# Substitutions in a minibinder against a GreA/GreB domain protein

The target was the transcription elongation factor GreA/GreB C-terminal domain-containing protein from Flavobacteriaceae.

Target sequence: MKYKRLQVEKEEYAVLKQLLHLEGPALASSMPKHLYKLQAELREANVLNEADMVDDVVRLNSLVTISTMDNSWTNTFRLVLPTKSNAKEKKISVLLPMGAAVLGYAKGDPIQWEFPGGIKELKVVDVVQHTTQEK

Starting binder sequence: NRIERELRRLLRRLERRYEELRERQYELDKKVGDGGGTEEDKRERNRVFDESLEVGEAIIKVRFLIREVRAQ

Modelled complex:
Amino acid sequence: MKYKRLQVEKEEYAVLKQLLHLEGPALASSMPKHLYKLQAELREANVLNEADMVDDVVRLNSLVTISTMDNSWTNTFRLVLPTKSNAKEKKISVLLPMGAAVLGYAKGDPIQWEFPGGIKELKVVDVVQHTTQEK
Amino acid sequence: NRIERELRRLLRRLERRYEELRERQYELDKKVGDGGGTEEDKRERNRVFDESLEVGEAIIKVRFLIREVRAQ
């Protein structure tokens, strides 16, 4: 992990905390493991002003490319808030295992995907930031 | 209330389907990663992944609806 802990912009951090706080009441059971992991990582995150944010870290609206360590599978998606989710356009909610696993990680970092059969290590191959004024 | 109960029932079905797709993706990923997978196995891995994205989107939308119903 290039930066040792998540790198998160302060306004995005506030939105993510609120989002995770709201998820508890909607769940029929305990919070899923991937959301517990994200919550724990956010508690230890380096929270930065926009001016100090590094450009190689996965953010909300980033276009992210991930691959298996052997490069046999590669996928590109845009990380979004739940209200912007769109599977056909490859806009993946930060609340799904795939999205939660990449938030705040840098290009070149290993990431952990949780499956019923175990944990699979993948890598962040590329991060392209979204430049619109609408975050 | 009845609407919330029906939505939670739907949510459980979607979560079960999502888990099934994730389990299949894991198995196919191991098969292809070991160098034993066919081109059909690689296509199936992509189809399973794409379906998991659709089911995941549905889960997100249903959870949103549950929150809206509870806020009433």

None of these binders was made or assayed; all structures and binding effects are computed predictions.

## Round 1: Asp29Asn + Asn46Met

In the binder, Asp29 (helix 1) grazed target Lys120, and Asn46 (helix 2) hydrogen-bonded to target Trp73. If both substitutions were made, binding was predicted to be severely compromised. No reliable binding mode emerged, and the starting design was retained. Methionine cannot readily reproduce the hydrogen bond, a possible cause, although the two effects were not separated.

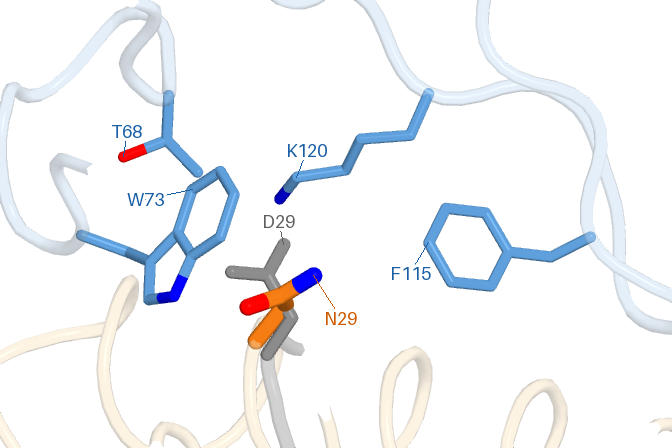
Asp29Asn with target Thr68, Trp73, Phe115 and Lys120; close-ups show the old side chain in gray, the new in orange and target residues in blue. Here and below, any dashes link polar atoms that lie close in one sampled model; only those that persist from model to model count as bonds in the text.

## Round 2: Asp34Glu

Binder Asp34 (helix 1) had no persistent target contact. The variant's modelled interaction kept roughly the strength of the best design so far. Glu34 made no lasting contact either, consistent with a position outside the interface, and was not adopted.

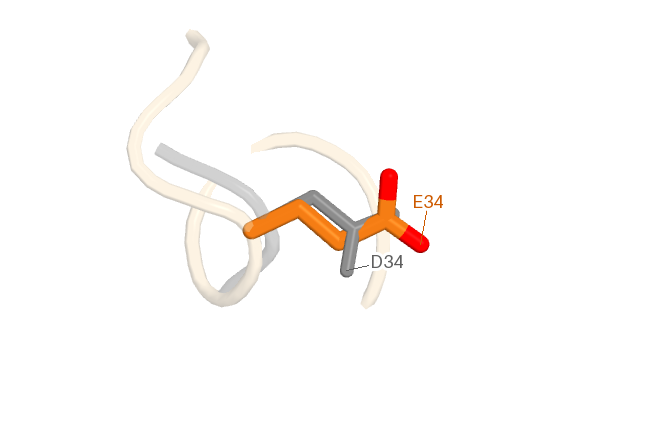
Asp34Glu, with no target residue near enough to draw.

## Round 3: Ile66Thr

Binder Ile66 (helix 2) only brushed target Ala26. The variant's predicted affinity seemed about the same as that of the best design so far. Thr66 lacked a stable contact, and binder Arg70 lost its hydrogen bond to the target Pro25 backbone, suggesting that neither interaction contributed much. Isoleucine stayed.

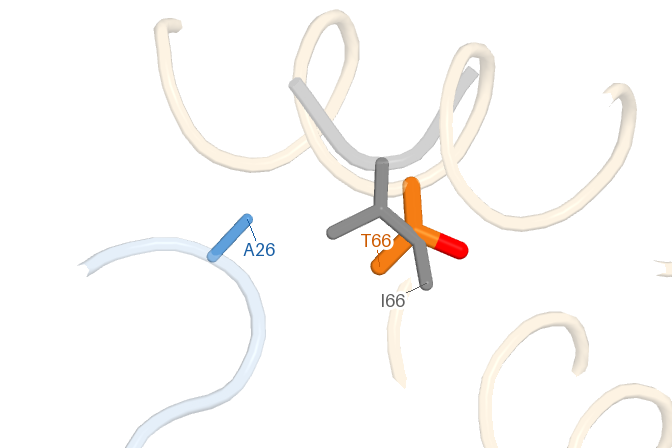
Ile66Thr beside target Ala26.

## Round 4: Glu19Asn

Binder Glu19 (helix 1) rested against target Pro116. Carrying Glu19Asn, the modelled complex appeared about as stable as the best design so far. The shorter asparagine scarcely reached the proline, so close packing here seemed dispensable. The substitution was not kept.

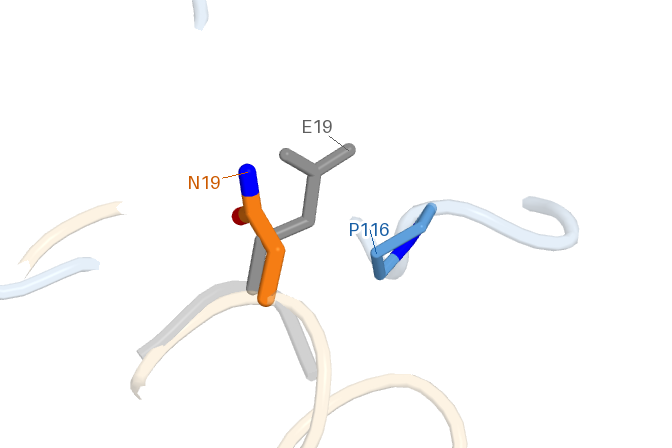
Glu19Asn beside target Pro116.

## Round 5: Arg8Val + Arg22His + Leu53Trp + Gly56Trp

On binder helix 1, Arg8 hydrogen-bonded to the target backbone at Pro25 and Ala26, while Arg22 did so at Glu114 and lay against target Phe115 and Pro116. On helix 2, Leu53 contacted target Lys90 and Ile92, and Gly56 grazed target Leu96. Introduced into the best design so far, the substitutions produced a large loss in predicted binding. The variant could not be placed reliably and was discarded. Two tryptophans may have overcrowded the interface, though the loss of arginine contacts could also have mattered.

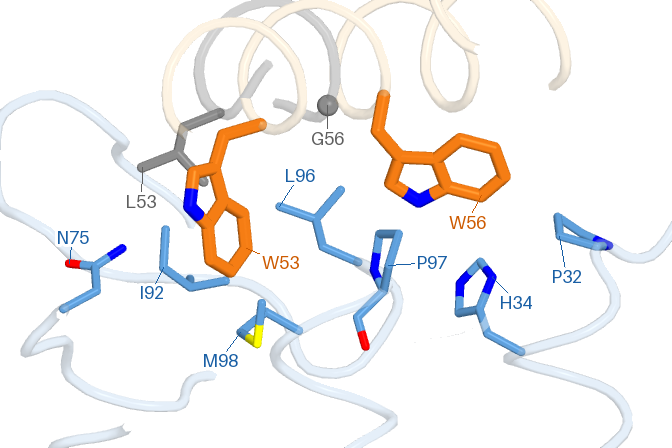
Leu53Trp + Gly56Trp among target residues including Ile92, Leu96, Pro97 and Met98.

## Round 6: Arg8Leu

Binder Arg8, bonded to the target backbone at Pro25 and Ala26, was next replaced alone. The model suggested that Arg8Leu hardly affected recognition of the target. Leu8 made no persistent contact, but binder Arg70 gained a hydrogen bond to the target Ala26 backbone, perhaps compensating. The starting design remained the best so far.

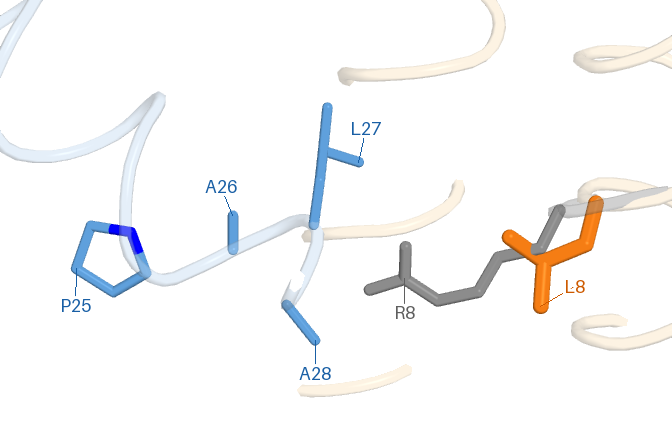
Arg8Leu near target Pro25, Ala26, Leu27 and Ala28.

## Round 7: Arg45Val + Glu54Asp

On binder helix 2, Arg45 hydrogen-bonded to the target Ser72 backbone and leaned on target Trp73, while Glu54 brushed target Ala87. If this pair were introduced, binding would be expected to weaken. Val45 still met the tryptophan and Asp54 still brushed the alanine, so the hydrogen bond, which valine's side chain cannot make, was the likelier loss. Neither substitution was kept.

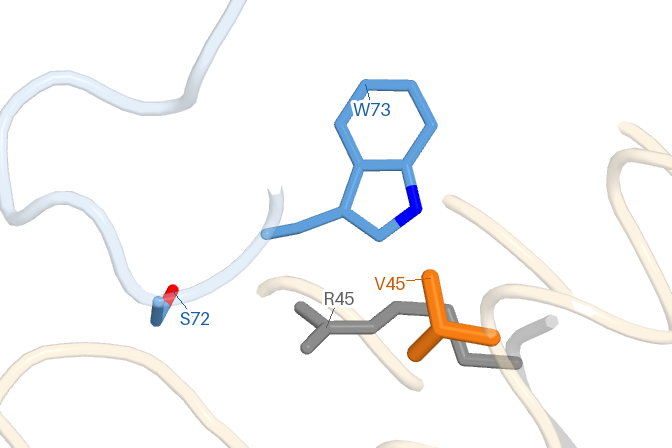
Arg45Val with target Ser72 and Trp73.

## Round 8: Gly33Ser + Glu54Val

Binder Gly33 (helix 1) lightly contacted target Asp70 and Ser72, as binder Glu54 did target Ala87. The variant's computed interaction gained strength over the best design so far, and both substitutions were carried forward. Ser33 only grazed target Asp70 and Lys120, and Val54 stayed marginal. Elsewhere, binder Arg22 reached target Trp113, binder Ile66 met target Leu27, and binder Arg45 gained a hydrogen bond to target Ser72. The benefit may therefore have been indirect, and could not be assigned to either substitution.

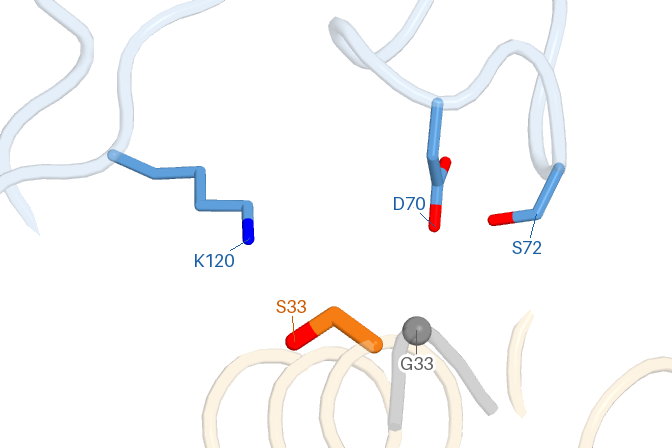
Gly33Ser with target Asp70, Ser72 and Lys120.

## Round 9: Leu53Ile + Glu57Tyr + Arg67Phe + Arg70Met

Along binder helix 2, Leu53 contacted target Lys90 and Ile92, and Glu57 lay against target Ser85 and Asn86 while hydrogen-bonding to the Ala87 backbone. Binder Arg67 formed a salt bridge with target Glu23 and touched target Ala26, which binder Arg70 also grazed. The variant's predicted affinity seemed far lower than that of the best design so far. It yielded no dependable complex and was dropped. Hydrophobic replacements for the charged residues plausibly removed useful polar interactions.

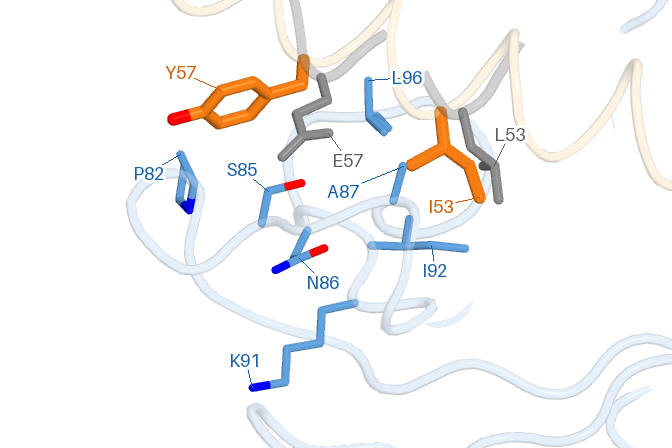
Glu57Tyr + Leu53Ile among target residues including Ser85, Asn86, Ala87 and Ile92.

## Round 10: Glu19Tyr + Gln25Leu + Tyr26Trp + Gly56Tyr

On binder helix 1, Glu19 contacted target Pro116, Gln25 met target Trp113 and Phe115, and Tyr26 covered target Phe115, Gly117 and Gly118, hydrogen-bonding to the Gly117 backbone. Binder Gly56 grazed target Leu96. Carrying these substitutions, the modelled complex appeared much less stable than the best design so far. Its geometry was uncertain, and it was set aside. Added aromatic bulk, again including position 56, may have prevented a close fit.

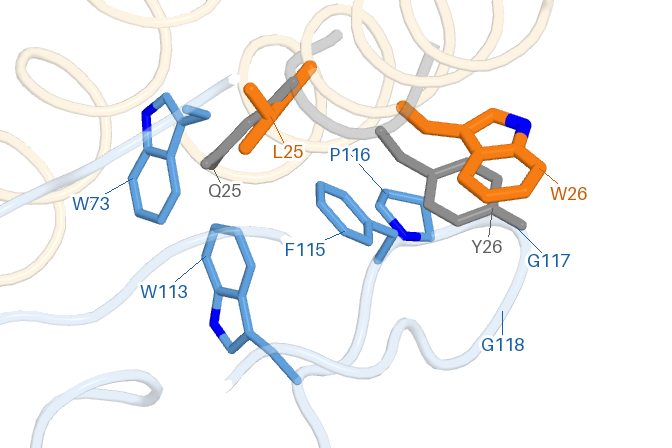
Tyr26Trp + Gln25Leu with target residues including Trp113, Phe115 and Gly117.

## Round 11: Glu57Tyr

Binder Glu57, which engaged the target loop from Ser85 to Ala87, was changed alone. Introduced into the best design so far, Glu57Tyr produced a large loss in predicted binding and was rejected. No credible bound arrangement was found. The ring probably could not mimic glutamate's fit and backbone hydrogen bond, and this substitution could suffice to explain round 9.

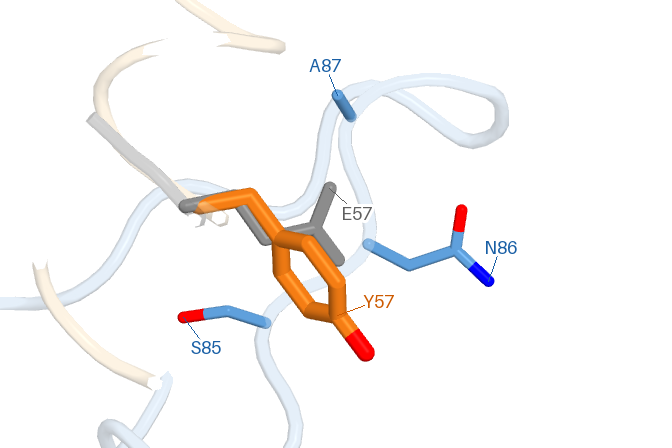
Glu57Tyr with target Ser85, Asn86 and Ala87.

## Round 12: Gly56Val

Binder Gly56 made only glancing contact with target Leu96. The model suggested that Gly56Val greatly hindered recognition of the target, leaving no well-defined complex, so glycine stayed. The absence of a side chain probably let helix 2 approach the target closely, which would also fit the results with tryptophan and tyrosine here.

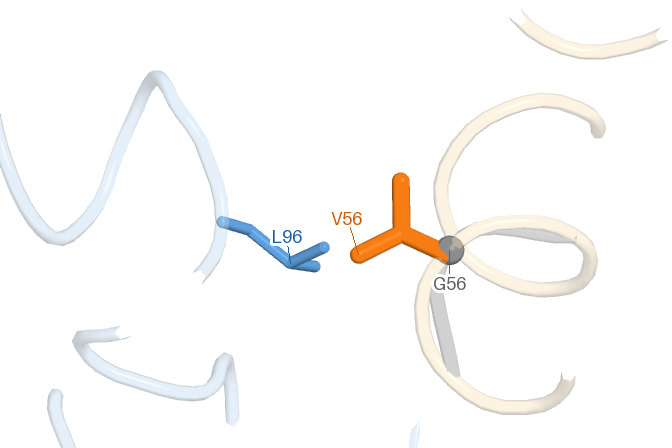
Gly56Val, laid onto the earlier design's pose, beside target Leu96.

## Round 13: Arg22Phe + Asp29Asn

Binder Arg22 lay across target Trp113, Phe115 and Pro116 and bonded to the Glu114 backbone; binder Asp29 now formed a salt bridge with target Lys120. If both were replaced in this way, binding was predicted to suffer severely. The variant had no reliable placement and was discarded. A rigid ring at position 22 may have fitted poorly, but Asp29Asn, shared with round 1, was also suspect.

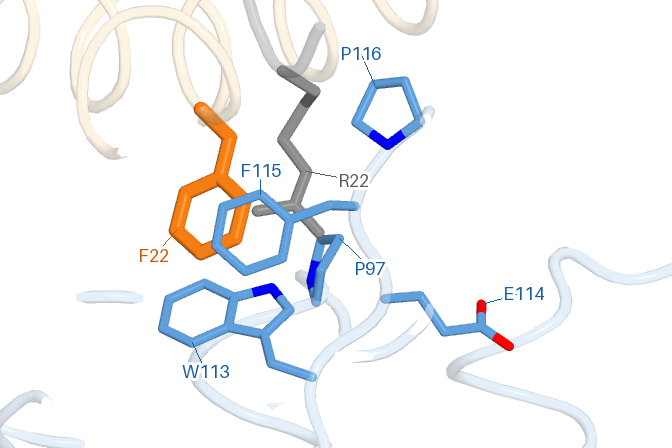
Arg22Phe with target Pro97 and Trp113 through Pro116.

## Round 14: Asp29His

Binder Asp29, the salt-bridge partner of target Lys120, was replaced alone. The variant's predicted interaction gained strength over the best design so far, and the substitution was adopted. His29 instead settled against target Trp73 and Trp113. Its ring apparently suited this aromatic patch well enough to outweigh the lost charge pair.

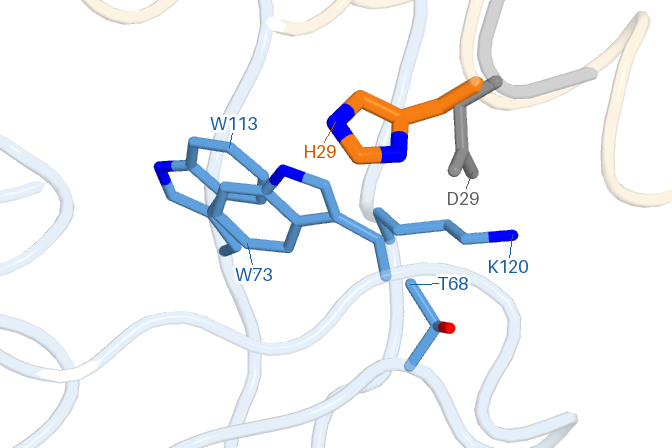
Asp29His with target Thr68, Trp73, Trp113 and Lys120.

## Round 15: Arg22Met + Gln25Trp + Ile60Val + Phe64Ala

Binder Arg22 contacted target Pro97, Phe115, Pro116 and the Glu114 backbone, and binder Gln25 met target Trp113 and Phe115. On helix 2, Ile60 touched target Leu95 and Leu96, while binder Phe64 had no stable partner. The variant's computed affinity seemed higher than that of the best design so far, and all four substitutions were carried forward.

Met22 lay against target Trp113 and Phe115, and Trp25 spanned target Thr68, Trp73, Trp113 and Phe115. Val60 met target Pro82 and Leu95, while Ala64 stayed unengaged. Binder Ser33 gained a hydrogen bond to target Asp70, and binder His29 exchanged target Trp73 for Thr68. Fuller nonpolar coverage of the aromatic patch was a plausible explanation, though no substitution was isolated.

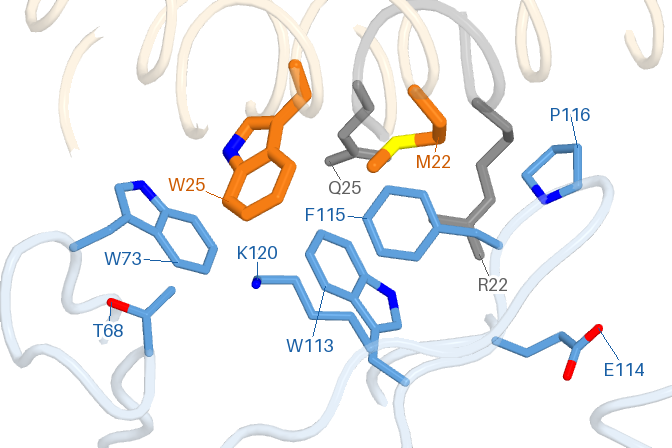
Arg22Met + Gln25Trp with target residues including Thr68, Trp73, Trp113 and Phe115.

## Round 16: Asn46Asp

Binder Asn46 hydrogen-bonded to target Trp73. Carrying Asn46Asp, the modelled complex appeared about as stable as the best design so far. Asp46 preserved the bond, presumably because either side chain can offer an oxygen to the indole NH. Asparagine was retained.

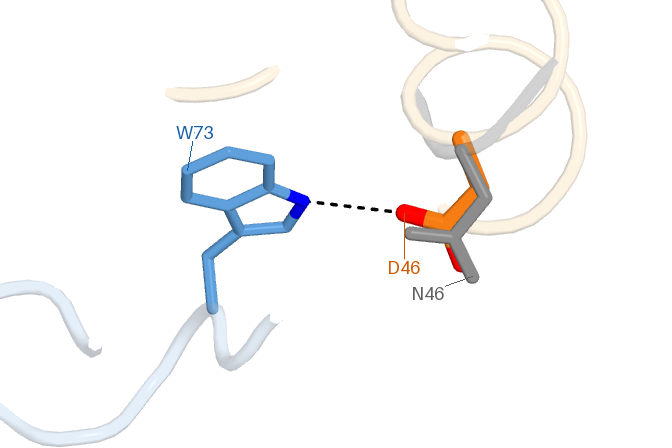
Asn46Asp beside target Trp73.

## Round 17: Arg8Lys + Glu57Ala + Ile66Val + Arg70Thr

Binder Arg8 brushed target Ala26 and Leu27, and binder Glu57 hydrogen-bonded to target Ser85 and the Asn86 backbone. Binder Ile66 contacted target Leu27, and binder Arg70 bonded to the target Ala26 backbone. Introduced into the best design so far, the set produced a large loss in predicted binding and was dropped. Lys8 and Ala57 made only faint contacts, and Val66 and Thr70 none that persisted. Losing Glu57's hydrogen bonds probably contributed, given round 11.

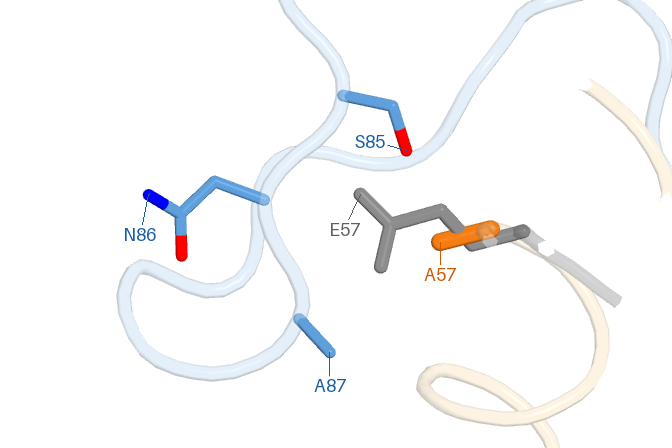
Glu57Ala with target Ser85, Asn86 and Ala87.

## Round 18: Arg8Met + Ser33Arg + Arg63Asn + Ile66Tyr

Binder Arg8 grazed target Ala26 and Leu27, and binder Ser33 bonded to target Asp70. On helix 2, Arg63 formed a salt bridge with target Glu23 and touched target Pro32 and Leu27, the latter shared with binder Ile66. The model suggested that these substitutions strongly hindered recognition, and none was kept. Arg33 rested on target Asp70 and Asn63 on target Pro32, while Met8 and Tyr66 were disengaged. Binder Arg67 also lost its salt bridge to target Glu23, so leaving that carboxylate unpaired may have been costly.

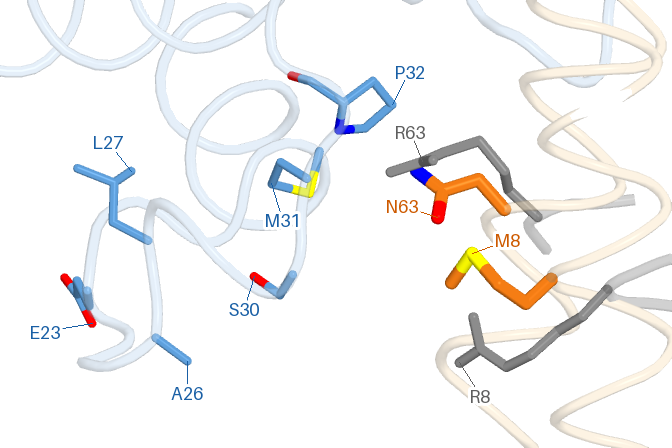
Arg63Asn + Arg8Met with target residues including Glu23, Leu27 and Pro32.

## Round 19: Trp25Gln + His29Asn + Asn46Val + Glu57Asp

Binder Trp25 covered the aromatic patch and, like His29, touched target Thr68. Binder Asn46 bonded to target Trp73, and binder Glu57 to target Ser85 and Asn86. If these substitutions were made, binding would be expected to deteriorate sharply. No trustworthy complex emerged, and the variant was rejected. Reduced packing, valine's lack of a polar group and aspartate's shorter reach could each have contributed.

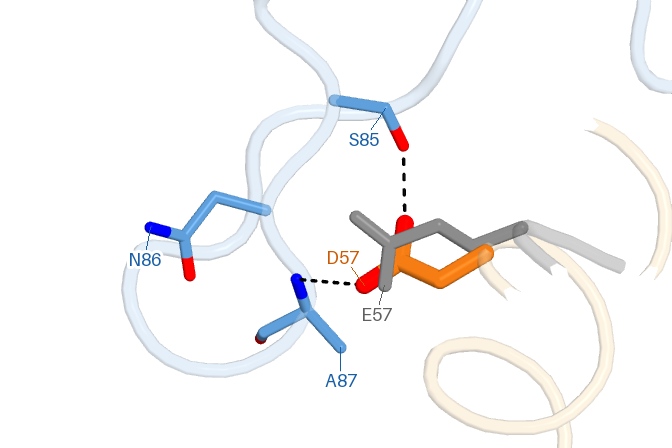
Glu57Asp with target Ser85, Asn86 and Ala87.

## Arg22Met + Gln25Trp + Asp29His + Gly33Ser + Glu54Val + Ile60Val + Phe64Ala

The best design overall combined the substitutions of rounds 8, 14 and 15. It was predicted to bind far better than the start, with a confidently modelled interface.

Final binder sequence: NRIERELRRLLRRLERRYEELMERWYELHKKVSDGGGTEEDKRERNRVFDESLVVGEAIVKVRALIREVRAQ

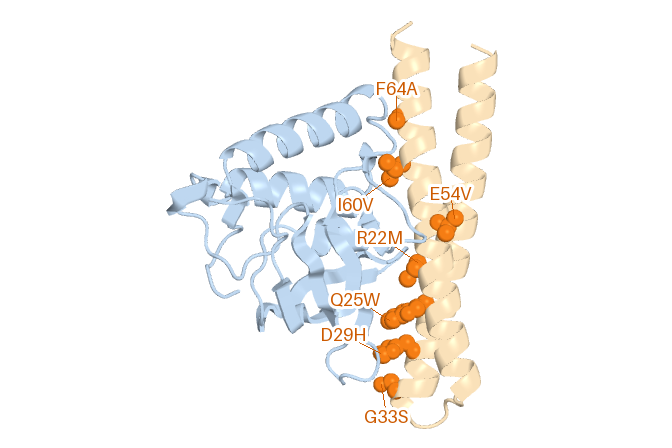
The final complex, with the target in pale blue, the binder in pale orange and side chains that differ from the start as orange spheres.

The predictions favored covering the target's aromatic patch (Trp73, Trp113 and Phe115) with nonpolar or ring-bearing side chains. Binder Met22, Trp25, Tyr26 and Phe49 did this, with His29 alongside. Binder Leu53 added hydrophobic contact with target Lys90 and Ile92, and binder Val60 with target Pro82 and Leu95. Of these, only His29 was shown individually to improve the prediction, and Phe49 was never varied.

Around this core, the predictions favored polar partners on the binder: Arg45 for the target Ser72 backbone, a hydrogen-bond acceptor at position 46 for target Trp73, Glu57 for the target Ser85 loop, and Arg63 and Arg67 for target Glu23. Binder positions 8, 19, 34 and 66 tolerated the single substitutions tried in the starting design.

The clearest changes to avoid were adding bulk at binder Gly56 and replacing binder Glu57. Asparagine at binder position 29 also accompanied a large predicted loss whenever it appeared, although it was never tried alone.